Substitutions in an antibody Fv against a Stenotrophomonas zinc-finger protein

A glutamate wedged between an aspartate and a cysteine stood out in this acidic site, which belongs to a transcription factor zinc-finger domain-containing protein from Stenotrophomonas. Every structure and binding outcome here came from computational prediction, and none was measured.

Target sequence: MICPRCEQGEVLKAQVKERGVQIFVCDECDAVWFSFAAIGVSPFRDLERYLEEISVAPSWESISVDRHE

Starting Fv: VH: QVQLVQSGAEVKKPGSSVKVSCKASGGSFRNSAISWVRQAPGQGLEWMGGIVVRFGTTNYAQKFQGRVTITADESTSTAYMELSSLRSEDTAVYYCARRDIGLLALKLKVKKRGFIWGQGTTVTVSS VL: QSALTQPASVSASPGQSITISCTGTSSDIGDDNTVSWYQQHPGKAPKLLIFDDSRRLSGVSHRFSGSKSGNTASLTISGLQAEDEADYYCASSLSDTEQVFGTGTKVTVL

Numbering runs sequentially along each chain, without an antibody scheme. That glutamate, target Glu28, started out salt-bridged to heavy-chain Arg99 and Arg113 in CDR-H3. Each round modified the working design, meaning the best one so far, and only improvements were carried forward.

Round 1 changed heavy-chain Arg54 to Ala and Leu103 to Phe, and the predicted effect was to reduce binding sharply. Arg54 in CDR-H2 had formed a salt bridge with target Glu48, while Leu103 in CDR-H3 lay against target Leu47, Ser59 and Trp60. The variant could not be placed reliably, and either the lost charge or the added bulk could have been responsible.

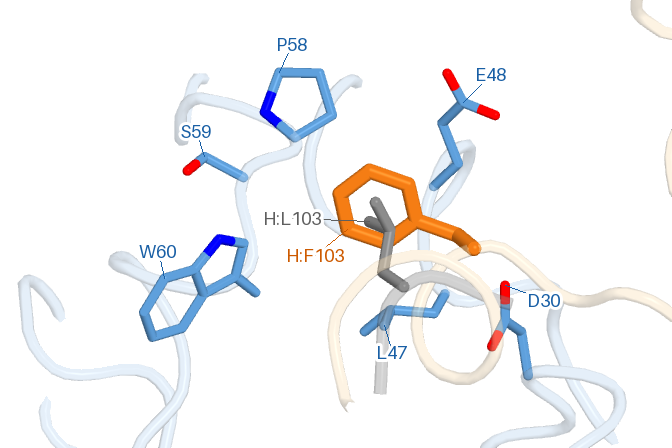
Heavy-chain Leu103 to Phe, with the old side chain gray, the new one orange, and target residues including Leu47, Ser59 and Trp60 blue. Throughout, dashed lines are the polar contacts of just the one model drawn; some don't hold up in repeat predictions, and the text doesn't count them.

As for round 2, heavy-chain Leu104 to Phe, the Fv ended up with worse predicted binding. The leucine had rested on target Val25 and Asp27, its backbone hydrogen-bonded to target Asp30. No dependable pose emerged, but a rigid ring may have been too large for that spot.

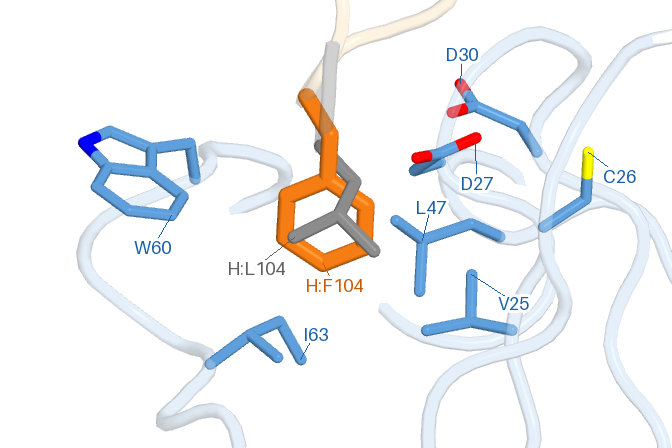
Heavy-chain Leu104 to Phe near target Val25, Asp27 and Asp30.

In round 3, the calculations indicated that light-chain Leu57 to Ser strongly disfavored complex formation. This CDR-L2 leucine had leaned on target Glu7. The new contacts were uncertain, though a small polar serine would presumably cover less of the glutamate's hydrocarbon stem.

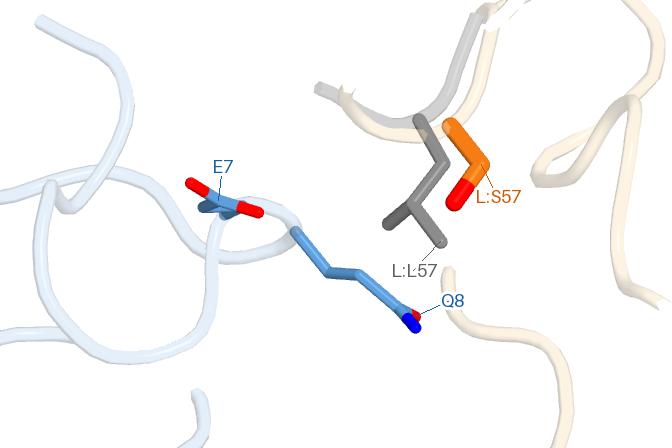
Light-chain Leu57 to Ser beside target Glu7 and Gln8.

Round 4 tried heavy-chain Leu103 to Ala, which greatly reduced predicted binding and left no trustworthy pose. Alanine could in principle keep the backbone hydrogen bond to target Asp30, so the likelier loss was leucine's nonpolar reach toward target Leu47 and Trp60.

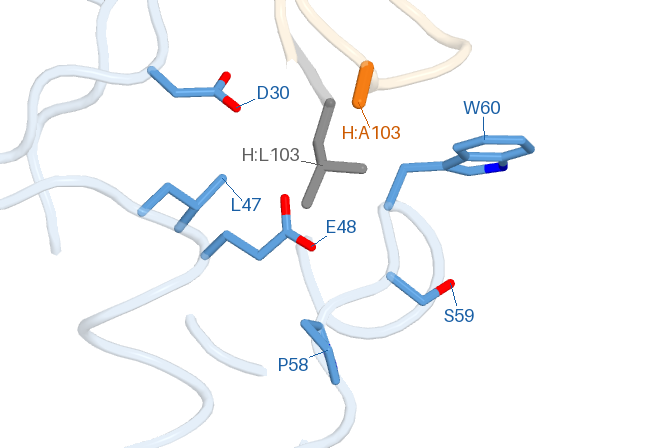
Heavy-chain Leu103 to Ala, overlaid on the earlier pose near target Asp30, Leu47 and Trp60.

With heavy-chain Lys107 to Arg and light-chain Leu57 to Ile, round 5 ended up binding worse in the model. The lysine had touched target Trp60 and hydrogen-bonded to the backbone of target Ile63, while the leucine met target Glu7. Both substitutions were conservative, and with the pose unresolved, the contacts offered no explanation.

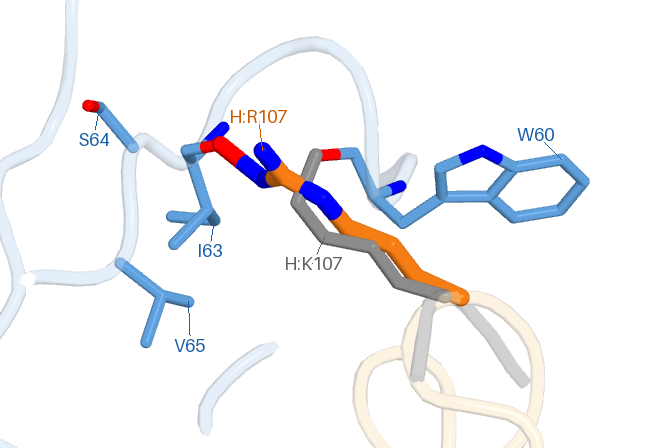
Heavy-chain Lys107 to Arg near target Trp60 and Ile63.

For round 6, the calculations indicated that heavy-chain Ile101 to Leu with light-chain Ser58 to Val disfavored the complex. The isoleucine had only grazed target Glu28, and the serine had sat against target Glu7. Altered loop shape or a less polar neighbor for Glu7 might have mattered, but there was no reliable structure to check.

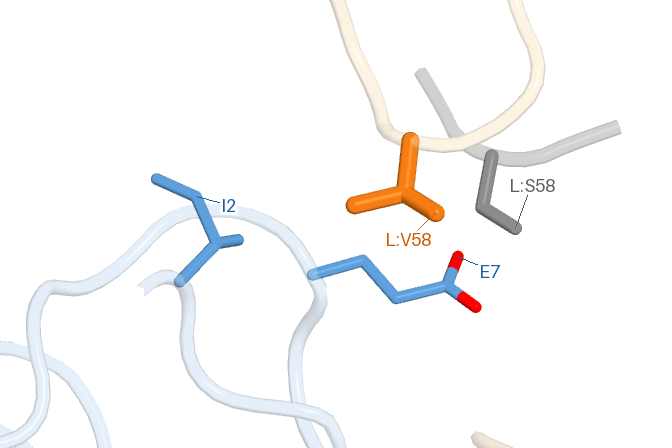
Light-chain Ser58 to Val beside target Ile2 and Glu7.

Round 7 combined heavy-chain Gly102 to Tyr and Leu103 to Phe with light-chain Arg55 to Lys, and the computed effect was a steep drop in binding. The glycine had made a backbone-to-backbone hydrogen bond with target Glu28, the leucine had covered target Trp60, and the arginine had scarcely reached the target. Adjacent aromatic rings may have crowded that close backbone approach, although their placement remained uncertain.

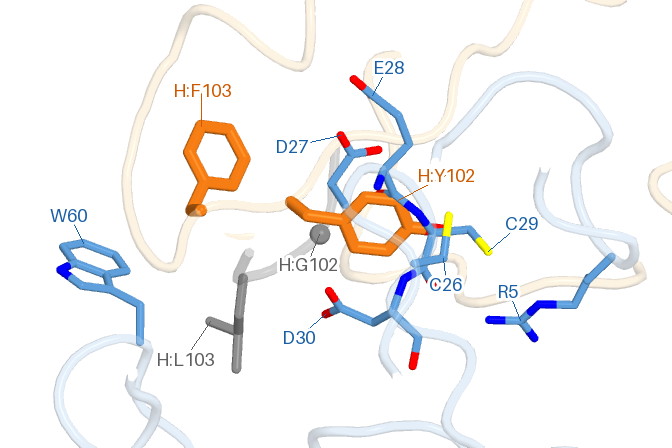
Heavy-chain Gly102 to Tyr and Leu103 to Phe, overlaid on the earlier pose near target Glu28, Asp30 and Trp60.

As for round 8, heavy-chain Lys107 to Trp, the Fv ended up with better predicted binding. The lysine had carried its positive charge close to target Lys17. Tryptophan gave up the hydrogen bond to target Ile63 but spread across target Leu47, Pro58, Ser59 and Trp60. Heavy-chain Leu103 left that patch, while heavy-chain Leu108 reached target Trp60. A broad, uncharged ring probably suited this largely nonpolar surface, and it entered the working design.

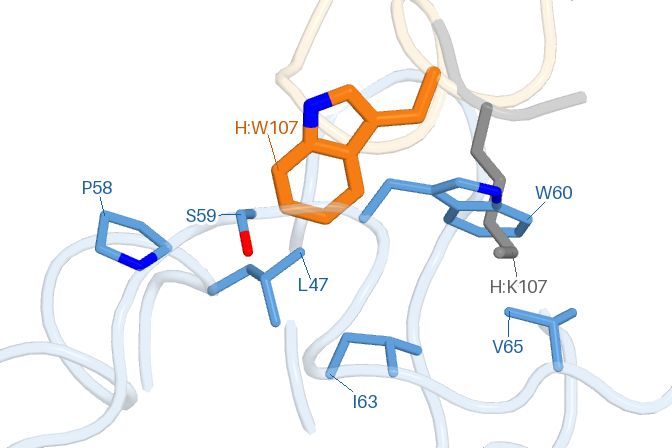
Heavy-chain Lys107 to Trp with target Leu47, Pro58, Ser59 and Trp60.

In round 9, heavy-chain Asn31 to Asp and Val110 to Ser, together with light-chain Leu57 to Phe, were calculated to strongly disfavor the complex. The asparagine had brushed target Asp30, the valine had rested on target Asp27, and the leucine on target Glu7. Without a credible pose, charge repulsion, lost packing and crowding all remained possible.

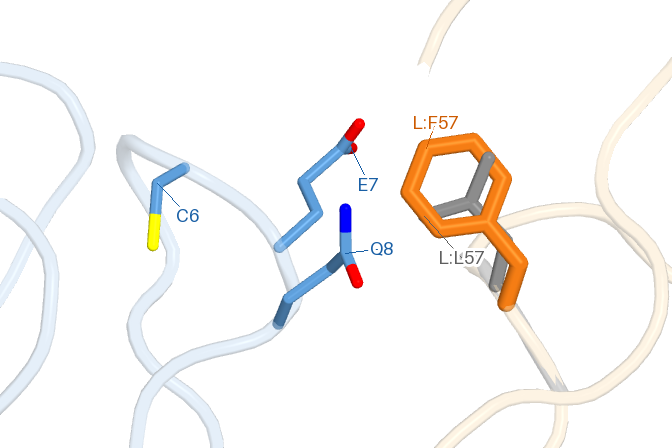
Light-chain Leu57 to Phe near target Cys6, Glu7 and Gln8.

Round 10 changed heavy-chain Gly27 to Ser and Asn31 to Asp, both in CDR-H1, which cut predicted binding severely. Serine skimmed target Arg5 just as glycine had. The aspartate, however, put a negative charge near target Asp30 and Asp46, and heavy-chain Leu108 lost contact with target Trp60. Repulsion seemed the likeliest cause, though the aspartate was never tested alone.

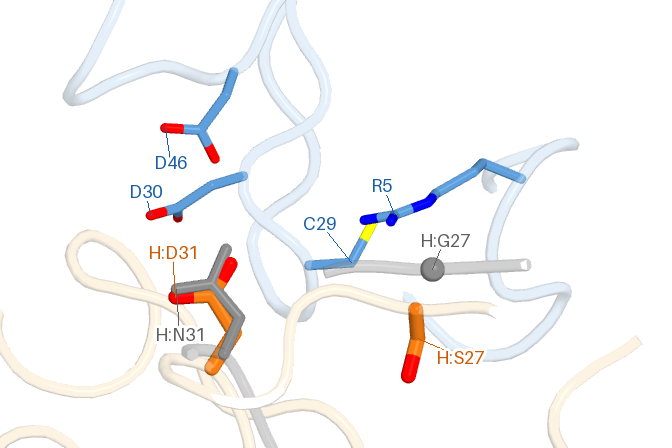
Heavy-chain Gly27 to Ser and Asn31 to Asp with target Arg5, Asp30 and Asp46.

With heavy-chain Asp100 to Phe, heavy-chain Gly114 to Ala and light-chain Leu57 to Ile, round 11 ended up binding better in the model, and all three were kept. Phenylalanine retained the aspartate's contacts with target Glu28 and Cys29 and added target Cys6. Alanine preserved the backbone hydrogen bond to target Gln8, while isoleucine touched target Glu7 more lightly than leucine had. Elsewhere, heavy-chain Val2 met target Arg5, and heavy-chain Ser28 gained a backbone hydrogen bond to target Asp46. Replacing an acid with a ring beside a glutamate plausibly helped, but this round could not separate the three.

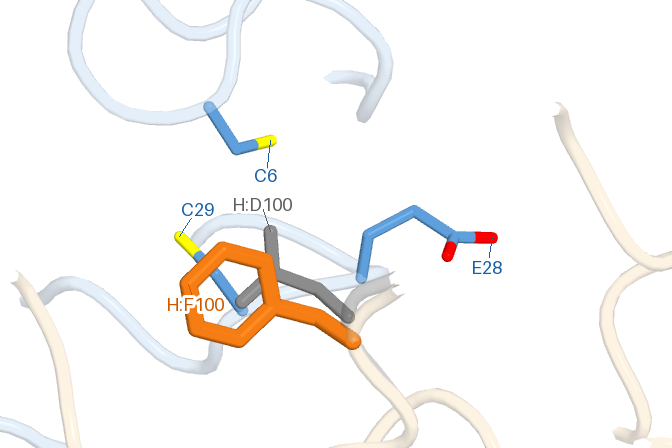
Heavy-chain Asp100 to Phe with target Cys6, Glu28 and Cys29.

In round 12, the calculations indicated that heavy-chain Phe100 to Gln strongly disfavored complex formation. Glutamine still touched target Glu28 and Cys29 but missed Cys6. Heavy-chain Val2 and Arg113 lost packing against target Arg5 and Glu28, respectively, although light-chain Arg55 gained a hydrogen bond to the backbone of target Gln8. Since glutamine is also neutral, the ring apparently offered more than the absence of charge.

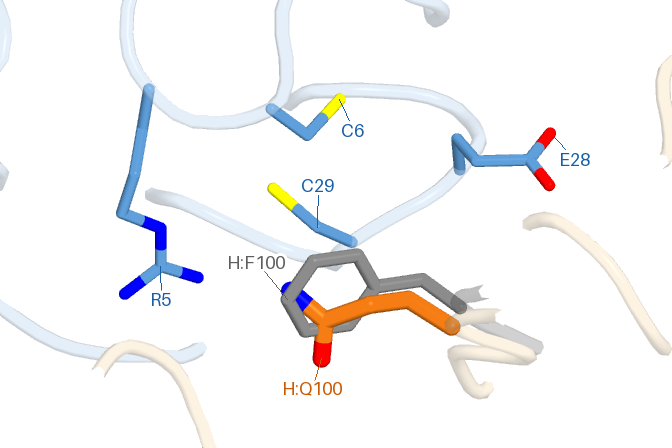
Heavy-chain Phe100 to Gln near target Cys6, Glu28 and Cys29.

Round 13 tried heavy-chain Leu104 to Arg, and the predicted effect was to reduce binding. Arginine lay against target Asp27 and Trp60, giving up target Val25 and the backbone bond to target Asp30. Heavy-chain Arg99 and Gly102 also lost their bonds to target Glu28. The long side chain seemingly shifted the loop, and it found no salt bridge despite the nearby acids.

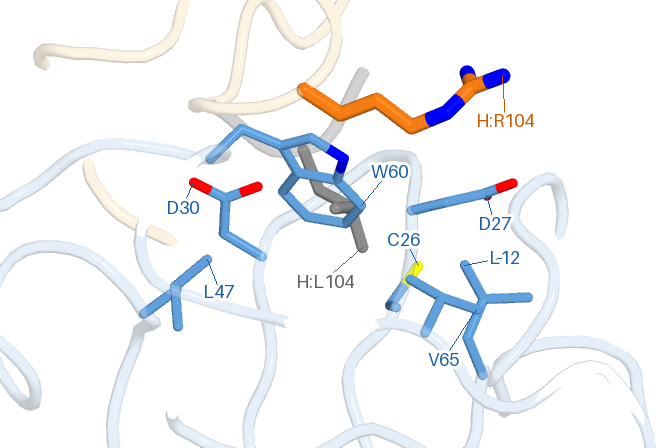
Heavy-chain Leu104 to Arg near target Asp27, Asp30 and Trp60.

As for round 14, heavy-chain Trp107 to Arg, predicted binding ended up far worse. Arginine held on to target Trp60 alone. Heavy-chain Leu103 returned to target Leu47 and Ser59, but heavy-chain Leu108 left target Trp60, and heavy-chain Arg99 lost its salt bridge. This supported the idea that the patch preferred a wide aromatic face to a flexible cation.

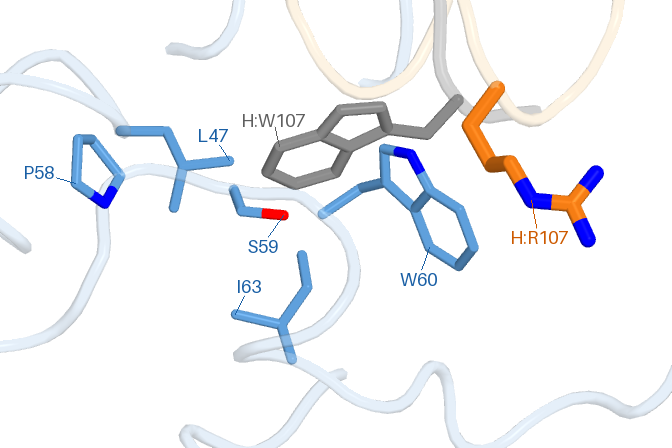
Heavy-chain Trp107 to Arg with target Leu47, Pro58, Ser59 and Trp60.

In round 15, heavy-chain Leu104 to Val and Ala114 back to Gly were calculated to favor complex formation, and both joined the working design. Valine kept leucine's contacts with target Val25, Asp27 and Asp30, glycine kept the bond to target Gln8, and heavy-chain Ser28 settled against target Asp46. Such similar contacts did not clearly explain the gain. A compact valine may have fitted better, consistent with the phenylalanine and arginine results there, but the glycine could also have contributed.

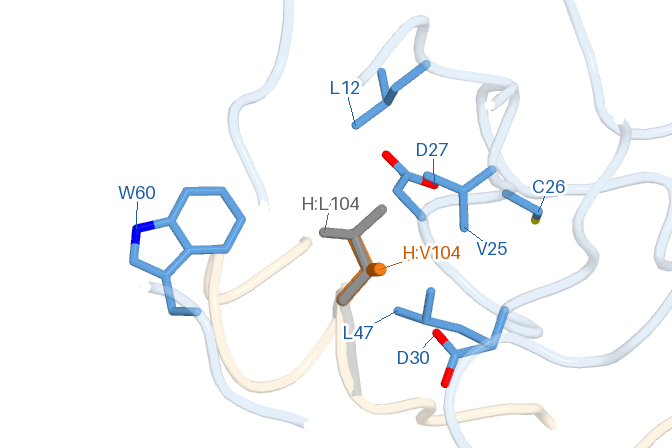
Heavy-chain Leu104 to Val with target Val25, Asp27 and Asp30.

Round 16 combined heavy-chain Phe100 to Gly and Arg113 to Lys with light-chain Ser58 to Arg, which reduced predicted binding drastically and gave no reliable pose. Glycine removed the ring that had covered target Cys6 and Cys29. Lysine may have been unable to bridge target Glu28 and the backbone of target Gln8 as arginine had, and the serine beside target Glu7 became much bulkier. Any of these could have hurt.

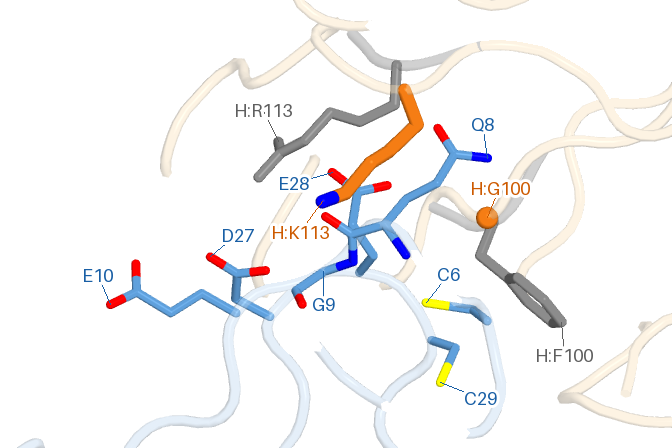
Heavy-chain Phe100 to Gly and Arg113 to Lys, overlaid on the earlier pose near target Cys6, Gln8 and Glu28.

The best design overall came from round 15 and differed from the start at heavy-chain Phe100, Val104 and Trp107 and light-chain Ile57. Its interface was modelled with confidence, and it was predicted to bind far better than the starting Fv.

Final Fv: VH: QVQLVQSGAEVKKPGSSVKVSCKASGGSFRNSAISWVRQAPGQGLEWMGGIVVRFGTTNYAQKFQGRVTITADESTSTAYMELSSLRSEDTAVYYCARRFIGLVALWLKVKKRGFIWGQGTTVTVSS VL: QSALTQPASVSASPGQSITISCTGTSSDIGDDNTVSWYQQHPGKAPKLLIFDDSRRISGVSHRFSGSKSGNTASLTISGLQAEDEADYYCASSLSDTEQVFGTGTKVTVL

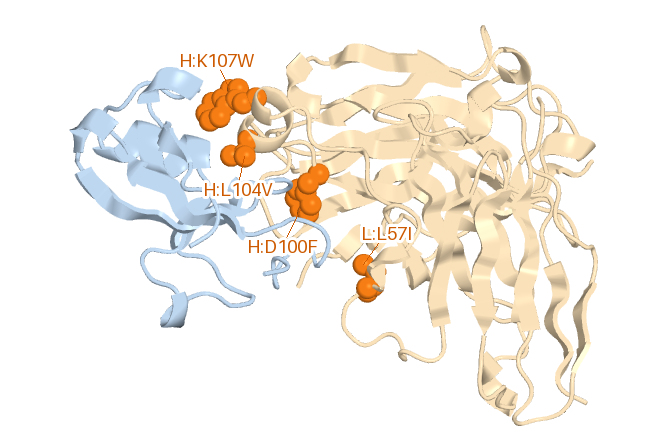
The whole final complex, with the target pale blue, the Fv pale orange, and side chains that differ from the start as orange spheres.

For this target, the predictions favored aromatic side chains in CDR-H3: heavy-chain Trp107 over target Leu47, Pro58, Ser59 and Trp60, and heavy-chain Phe100 against target Cys6, Glu28 and Cys29. They also favored leucine at heavy-chain 103, a compact aliphatic residue at heavy-chain 104, and leucine or isoleucine at light-chain 57 beside target Glu7.

The best model also kept heavy-chain Arg99 and Arg113 paired with target Glu28, heavy-chain Arg30 and Arg54 paired with target Glu48, and backbone bonds from heavy-chain 102 to 105 along target Asp27, Glu28 and Asp30, though these were not tested individually. The predictions argued against bulk at heavy-chain 104, positive charge at heavy-chain 107, shrinking heavy-chain 103 or light-chain 57 and, less certainly, an acid at heavy-chain 31.